# Editing a minibinder against a bacterial gamma-glutamylcyclotransferase

The surface we are looking at belongs to a bacterial gamma-glutamylcyclotransferase. It is made mostly of loops, with a pocket lined by aromatic rings and a rim carrying both positive and negative charges. A 70-residue minibinder lays two helices across the rim and reaches into the pocket with its C-terminal tail.

The target: MYYFAYGSNMNLDQMKIRCPDSIFIRRVFLTGYRFVYDGKSYSRRGGVANIVKSAEDIVWGGLFEITESCLKNLDEYEGYPSFYNRKEFQVQDDERNFFNAIAYYRTGKVPSEPSSSYRQEVIQGARDCGLPEEYIKENL

The starting binder: QETEEERRERLRKEAQKETAAFVARQKKRLKAAKDLPEEEREKLKAEVEEEIDDVIAKTFSRLPGVDPGV

Predicted complex (target, then binder):
Amino acid sequence: MYYFAYGSNMNLDQMKIRCPDSIFIRRVFLTGYRFVYDGKSYSRRGGVANIVKSAEDIVWGGLFEITESCLKNLDEYEGYPSFYNRKEFQVQDDERNFFNAIAYYRTGKVPSEPSSSYRQEVIQGARDCGLPEEYIKENL
Amino acid sequence: QETEEERRERLRKEAQKETAAFVARQKKRLKAAKDLPEEEREKLKAEVEEEIDDVIAKTFSRLPGVDPGV
């Protein structure tokens, strides 16, 4: 099954620890959404990565192939279903190939600054996945 | 004799039960306030939503194993 990471799970070292049998495939993007840091996380000491509907925006991330065991591990890290929810989203690569991928999201949260360490993990993950540098500078 | 995995699952289930009761009480407050003036209802709604968000964040982000990444 496909998984779309847009936050610190893009960090390949972190993702390997959380999901040892995951395979990074390629960078992809989700249209009609915008990246934000919002809400509150006790363990991350600030806002955490989220996606919110925004008709003229996109979210870049990493596409991973994962197992059911991997999804169970991720569900625990993300506090699913109470802290984050999840569903399938349609993402695409640079060559107009489309994938239905699971991603975590939250609704009804107020924008909030992340800790500097969490932000740097997201930025490093974005670079691990080869996301466009202008996207990283403007959005993460 | 509880494994770490069993402990994490038990704590997660306890957290779900506690927060469900709290959320149900907050939803009751909003329903009981339906006849208030609109300004007062909007203020109460914002307070309730923030209280729910705070309880969820404190409860679930403190559980062993919860470390948001997405």
């Amino acid at each position: 099954m496909y998984y779309f990471a847009y936050g610190s799970n893009m960090n390949l070292d972190q993702m390997k620890i959380r999901c040892p049998d995951s395979i990074f495939i390629r960078r992809v993007f989700l249209t009609g959404y915008r990246f934000v840091y919002d809400g509150k996380s006790y363990s991350r000491r600030g806002g955490v990565a989220n996606i919110v509907k925004s008709a003229e925006d996109i979210v870049w991330g990493g596409l991973f192939e994962i197992t059911e065991s991997c999804l169970k591990n991720l569900d625990e890290y993300e506090g699913y279903p109470s802290f984050y929810n999840r569903k399938e989203f349609q993402v695409q690569d640079d060559e107009r190939n489309f994938f239905n991928a699971i991603a975590y999201y939250r609704t009804g949260k107020v924008p909030s600054e992340p800790s500097s360490s969490y932000r740097q993990e997201v930025i490093q993950g974005a670079r691990d996945c080869g996301l466009p540098e202008e996207y990283i500078k403007e959005n993460l | 004799q509880e494994t770490e995995e069993e402990r994490r699952e038990r704590l997660r289930k306890e957290a779900q039960k506690e927060t469900a009761a709290f959320v149900a009480r907050q939803k009751k407050r909003l329903k009981a306030a339906k006849d208030l003036p609109e300004e007062e209802r909007e203020k109460l709604k914002a307070e309730v939503e923030e209280e729910i968000d705070d309880v969820i964040a404190k409860t679930f982000s403190r559980l062993p194993g919860v470390d948001p990444g997405v």

Every structure and outcome here is a computed prediction, not an experimental measurement. All edits are in the binder, and we compare each mutant with the reference, the best design so far.

## D to T at position 54, D to V at 67, G to A at 69

Together, these edits are expected to hurt. In the reference, the binder's D54, on the second helix, forms a salt bridge with target K40. In the tail, D67 pairs with target R18 and R44, while G69 hydrogen-bonds through its backbone to target S8 and E78. The mutant cannot be placed reliably. Lost charge pairing is a plausible cause, though we cannot separate the edits.

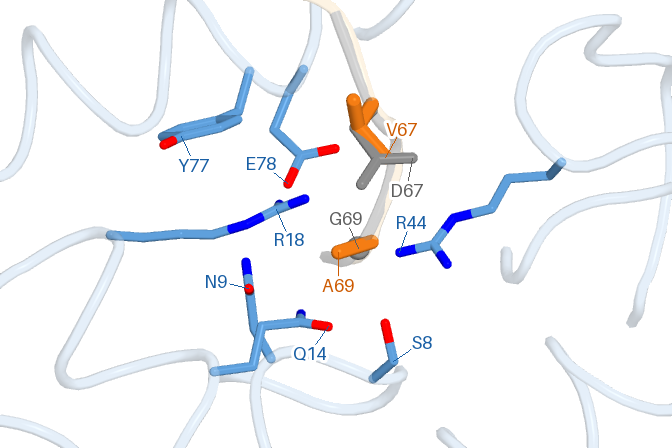
G to A at 69 and D to V at 67 near target S8, R18, R44 and E78, with old side chains gray, new ones orange and target residues blue. Each close-up shows one of several predicted models, with close polar atoms joined by dashes; only those that persist from model to model count as bonds in the text.

## Q to H at position 16

This edit is expected to help greatly, and the mutant becomes the reference. Glutamine, on the first helix, only grazes target P81 and S82. Histidine rests against both and hydrogen-bonds to S82 and the backbone of Y80. Its flat, polar ring seems to suit a loop offering both surface and hydrogen-bond partners. The binder's T19, D53 and K58 also gain contacts, while its S61 loses some.

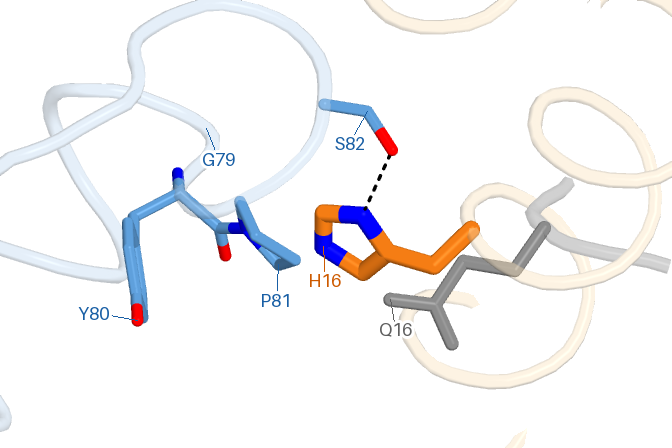
Q to H at 16, beside target Y80, P81 and S82.

## A to H at position 57, F to Q at 60, V to W at 70

We expect this mutant to hurt badly, and no dependable binding arrangement emerges. On the reference's second helix, A57 lies against target K40, and F60 covers target G79, S82 and F83. The terminal V70 nestles among target Y6, A49, E78, Y84 and Y104. Tryptophan may overfill that pocket, but crowding at 57 or lost hydrophobic surface at 60 could also matter.

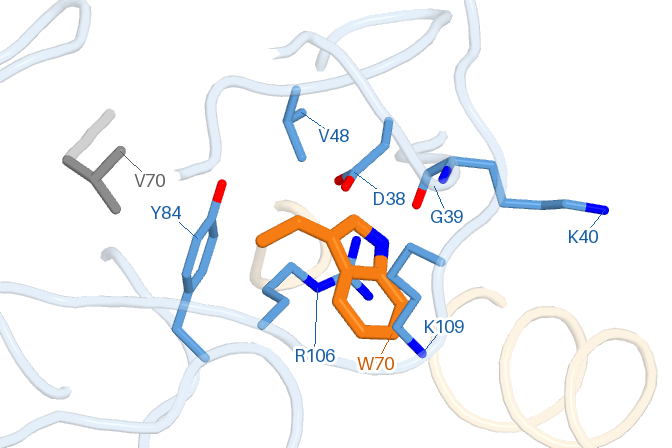
V to W at 70, overlaid on the reference pose, with target K40, V48, Y84 and R106.

## H to Q at position 16, V to I at 66

The pair is expected to hurt severely, leaving the binder's placement uncertain. Restoring glutamine removes the ring that holds the target's Y80 to S82 loop. The starting design docks with glutamine, however, so isoleucine may contribute, even though the tail's V66 only skims the target.

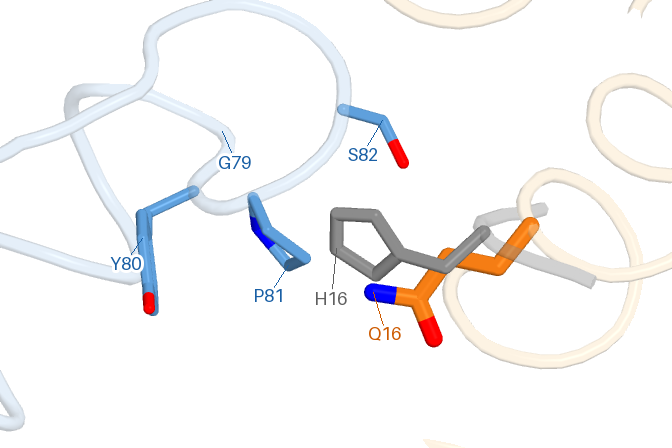
H to Q at 16, beside target Y80, P81 and S82.

## D to E at position 67, G to N at 69

Expect these edits to hurt a great deal. Glutamate keeps the charge that pairs with target R18 and R44, but reaches farther. Asparagine adds a side chain where the tail's backbone runs against target S8 and E78. No trustworthy complex results, which suggests that charge alone does not secure the tail.

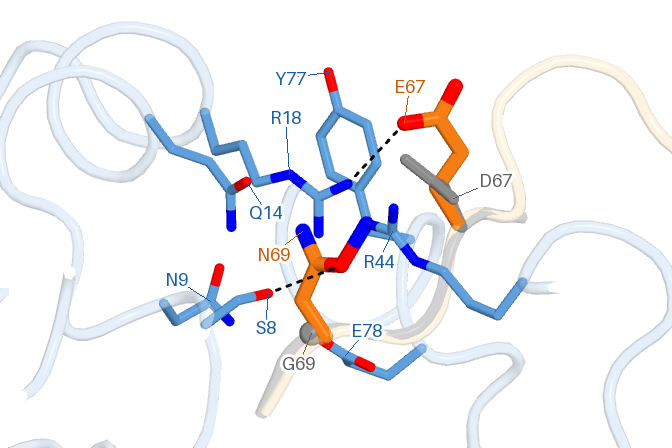
G to N at 69 and D to E at 67, near target S8, R18, R44 and E78.

## R to H at position 8, P to H at 68, V to Q at 70

This combination is expected to hurt heavily, and its position on the target is unresolved. The binder's R8, on the first helix, merely brushes target E76. Its P68 fits against target V48, F83 and Y84, and V70 fills the pocket. Putting polar groups in those two hydrophobic sites is the likelier problem.

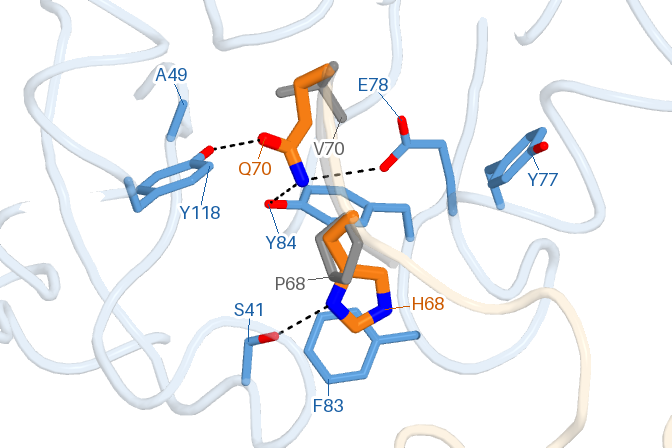
V to Q at 70 and P to H at 68, near target A49, E78, F83 and Y84.

## E to K at position 49, G to L at 69

Here the edits are expected to hurt sharply, with no credible docking. The reference's E49, on the second helix, touches target G108, between the positive R106 and K109, so lysine may be repelled. Leucine may equally be too bulky for the tail's path past target S8 and E78.

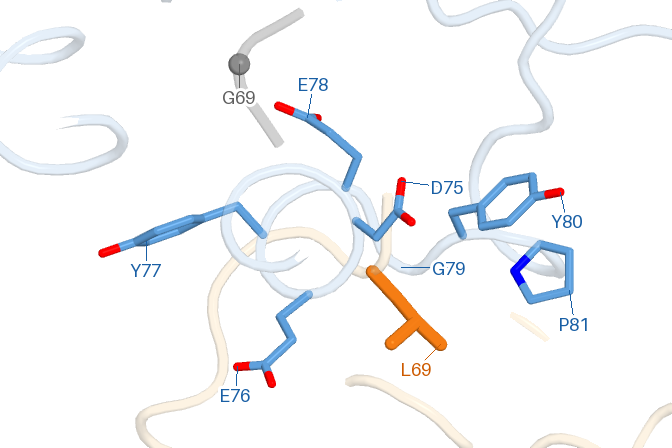
G to L at 69, overlaid on the reference pose, with target Y77, E78 and G79.

## S to A at position 61

We expect this edit to make no real difference, so the reference stays. Serine and alanine both lean on target Y42 from the second helix, and the binder's A57 now joins them. The hydroxyl, which makes no hydrogen bond to the target in the reference, appears dispensable.

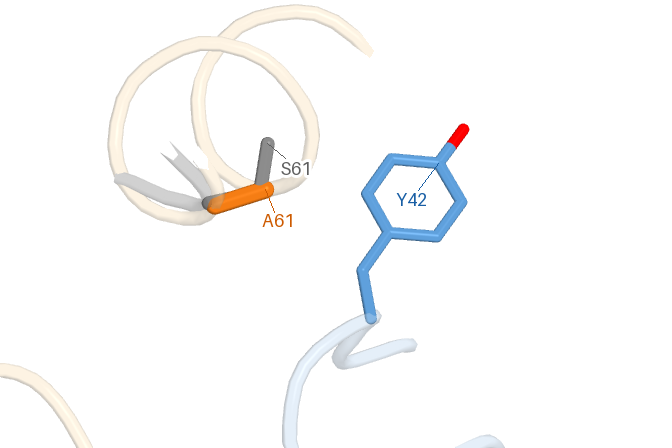
S to A at 61, beside target Y42.

## T to I at position 19, F to Y at 60, V to T at 70

All told, these edits are expected to hurt greatly. Isoleucine, on the first helix, loosens threonine's contact with target S82. Tyrosine adds a hydrogen bond to the backbone of target G79, but the binder's H16 loses its bonds to that same loop. Threonine at 70 keeps the backbone hydrogen bonds yet loses packing against target A49 and E78. The new bond apparently cannot repay these losses.

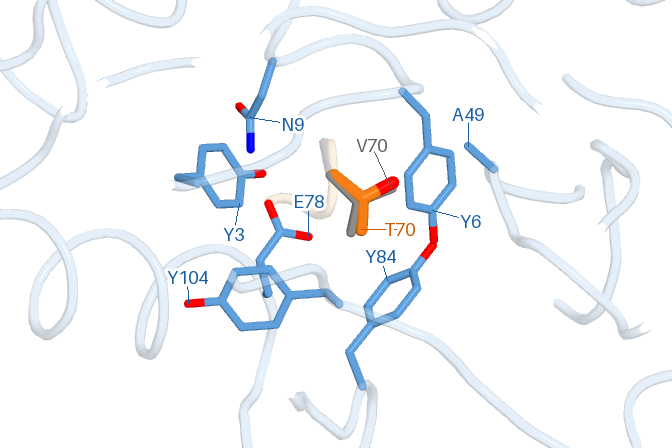
V to T at 70, among target Y6, A49, Y84 and Y104.

## D to A at position 53

On its own, this edit is expected to hurt badly. From the second helix, aspartate forms salt bridges with target R106 and K109 and lies against K40. Alanine keeps no lasting contact. This basic patch seems to need a negative partner.

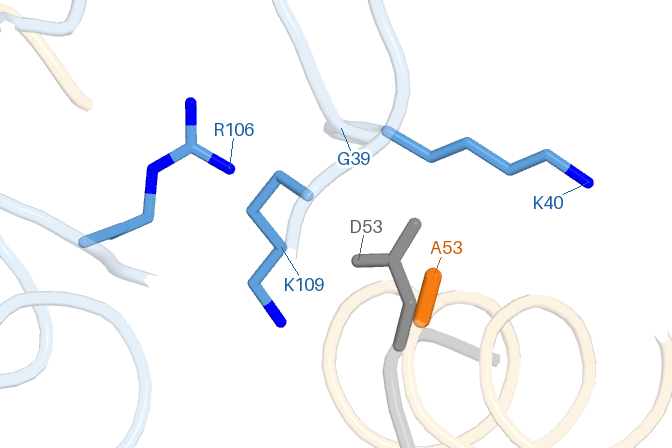
D to A at 53, facing target K40, R106 and K109.

## R to N at position 12, V to I at 66

This mutant is expected to hurt considerably. Arginine, on the first helix, makes a salt bridge with target E76, which the short, neutral asparagine scarcely reaches. Isoleucine skims the same target residues as valine. The lost bridge is the visible explanation, but isoleucine has appeared in another poor mutant and remains a suspect.

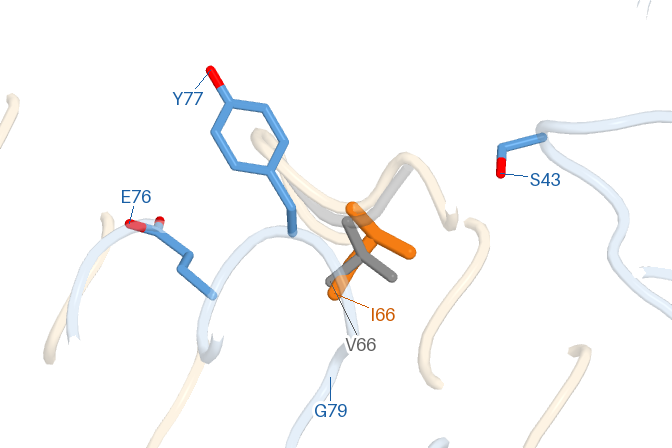
V to I at 66, near target S43, E76, Y77 and G79.

## D to Q at position 54

Glutamine here is expected to hurt a lot. The salt bridge with target K40 becomes a neutral hydrogen bond, and the binder's D53 also loses touch with that lysine. We can infer that the charge matters, beyond simply accepting a hydrogen bond.

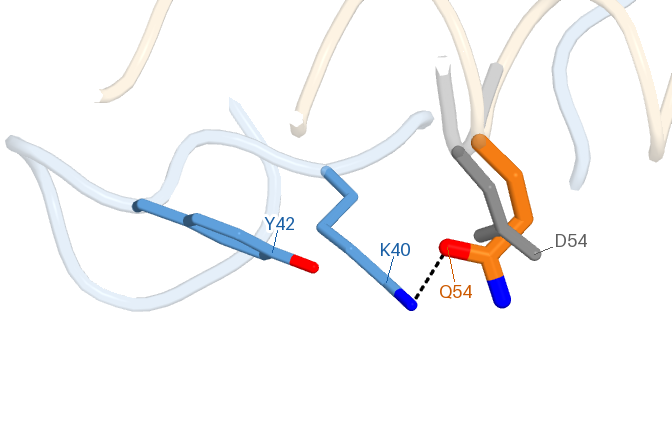
D to Q at 54, beside target K40 and Y42.

## H to Q at position 16, D to V at 67, V to A at 70

The three edits are expected to hurt severely. Glutamine fails to engage the target's Y80 to S82 loop. Valine at 67 keeps its backbone bonds but forfeits the salt bridges with target R18 and R44. Alanine no longer reaches target A49 or Y104. The tail still docks, so backbone bonds may position it while side chains add predicted strength.

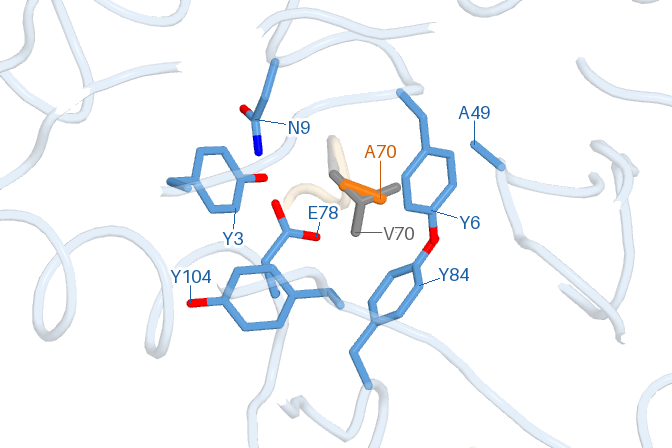
V to A at 70, among target Y6, A49, Y84 and Y104.

## E to D at position 49, S to A at 61

This pair is expected to help, and both edits enter the reference. Aspartate touches target G108 as glutamate does, and alanine stays against target Y42. Since alanine alone was neutral, the gain probably comes from the shorter acid or from the combination. The contacts do not show why.

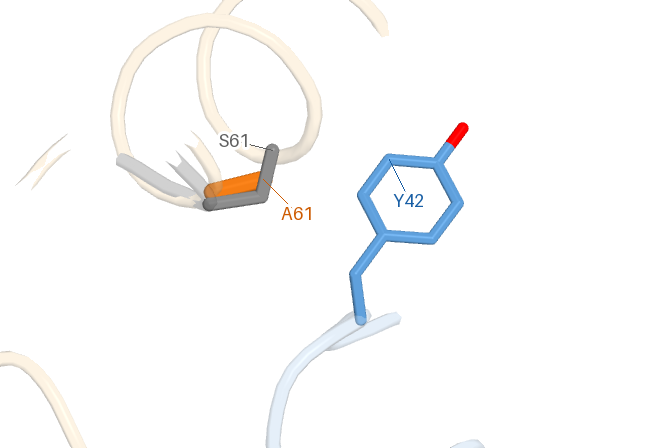
S to A at 61, next to target Y42.

## D to T at position 53

We expect threonine to hurt greatly. It gives up aspartate's salt bridges with target R106 and K109 and its contact with G39 and K40. The whole binder shifts, and its H16 loses the hydrogen bonds to target Y80 and S82. Like alanine, threonine lacks the charge that seems to anchor this helix.

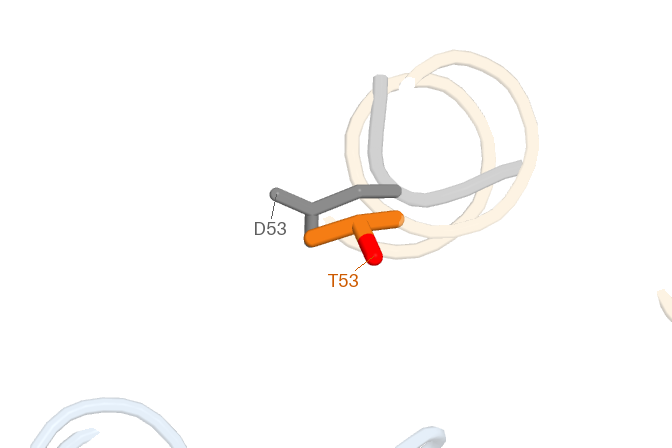
D to T at 53, with the old binder overlaid on the new pose and no target residue near enough to draw.

## F to L at position 60, G to A at 69

These edits are expected to hurt. Leucine meets target G79, S82 and F83, as phenylalanine does. Alanine keeps glycine's backbone bonds, presses against target S8 and adds a backbone bond to target Y118. Elsewhere, the binder's D53 lets go of target K40. The contacts give no clear reason for the decline.

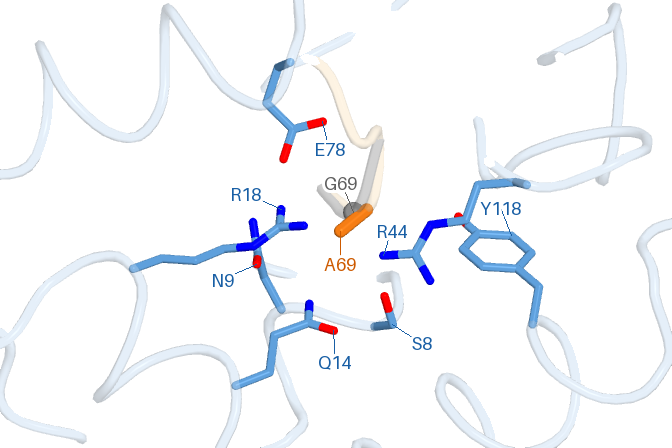
G to A at 69, near target S8, E78 and Y118.

## A to R at position 46

This edit is expected to neither help nor hurt, and we keep the reference. At this spot on the second helix, neither side chain holds on to the target. The binder's E50 loses a salt bridge with target K40 and its D67 gains a hydrogen bond to target S43, with no apparent net effect.

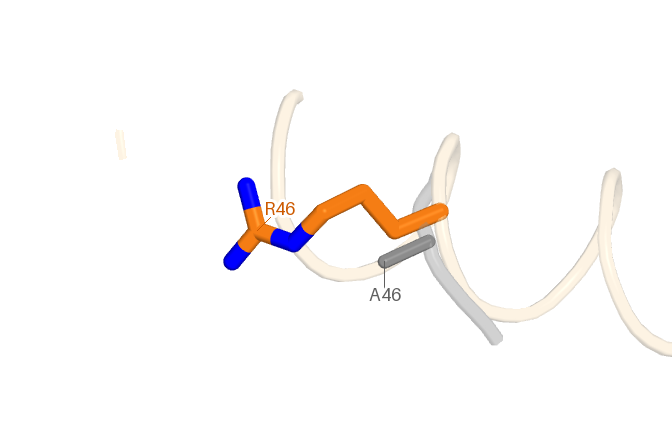
A to R at 46, with no target residue near enough to draw.

## K to N at position 58, P to Y at 68

Together, they are expected to hurt heavily. Asparagine, on the second helix, preserves lysine's contact with target Y42. Tyrosine reaches target S41 and E78 but loses proline's packing and backbone bond with target R44, and the binder's F60 parts from target F83. The larger ring probably disturbs the fit, though it is not tested alone.

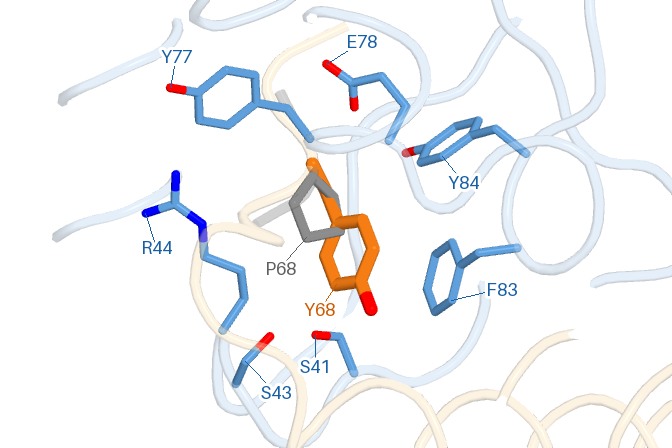
P to Y at 68, among target S41, R44, F83 and Y84.

## L to E at position 11, V to R at 23, F to M at 60

This set is expected to help, and all three edits are carried forward. On the first helix, position 11 stays clear of the target. Arginine at 23 hydrogen-bonds to the backbone of target S82, which valine does not reach, although it brings positive charge near target K109. Methionine keeps contact with target S82 and F83 but leaves G79, which the binder's H16 now touches. The binder's T19 also gains a hydrogen bond to S82. A closer grip on this loop may explain the gain, but no single edit can claim it.

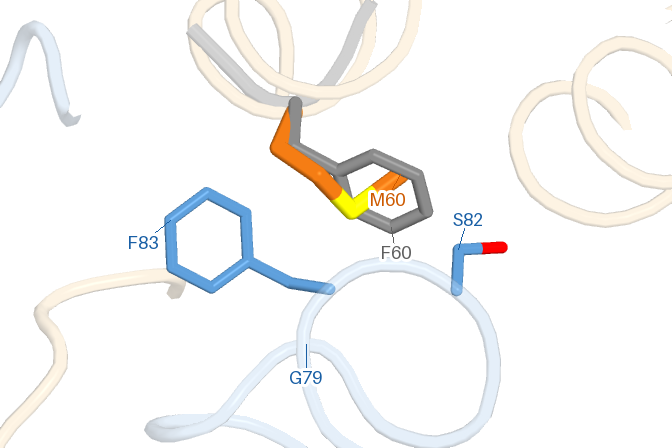
F to M at 60, beside target G79, S82 and F83.

## What this target asks of a binder

That last mutant is the best design overall, predicted to be far better than the start, with a confidently modelled interface.

Its sequence: QETEEERRERERKEAHKETAAFRARQKKRLKAAKDLPEEEREKLKAEVDEEIDDVIAKTMARLPGVDPGV

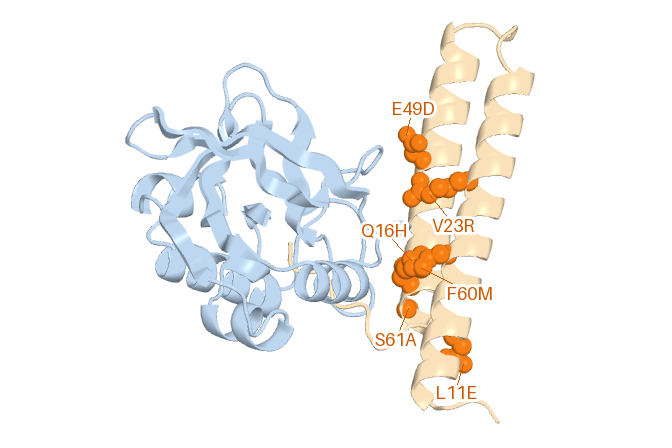
The final complex, with the target pale blue, the binder pale orange and side chains that differ from the start as orange spheres.

The predictions favor histidine at binder position 16, against the target's G79 to S82 loop, and aspartates at 53 and 54, facing target K40, R106 and K109. Single edits support each of these.

The other preferences rest mainly on combined edits. In the tail, the predictions favor aspartate at 67 for target R18 and R44, proline at 68, glycine at 69 and a compact, hydrophobic valine at 70. On the helices, they favor arginine at 12 for target E76, threonine at 19 and arginine at 23 for S82, aspartate at 49 beside G108, and methionine or phenylalanine at 60 over F83. Position 61 accepts serine or alanine, and 46 tolerates arginine.

What they suggest avoiding is neutralizing the acids that face the target's basic residues, giving up the histidine, or reshaping the tail, whether with bulkier, smaller or more polar side chains.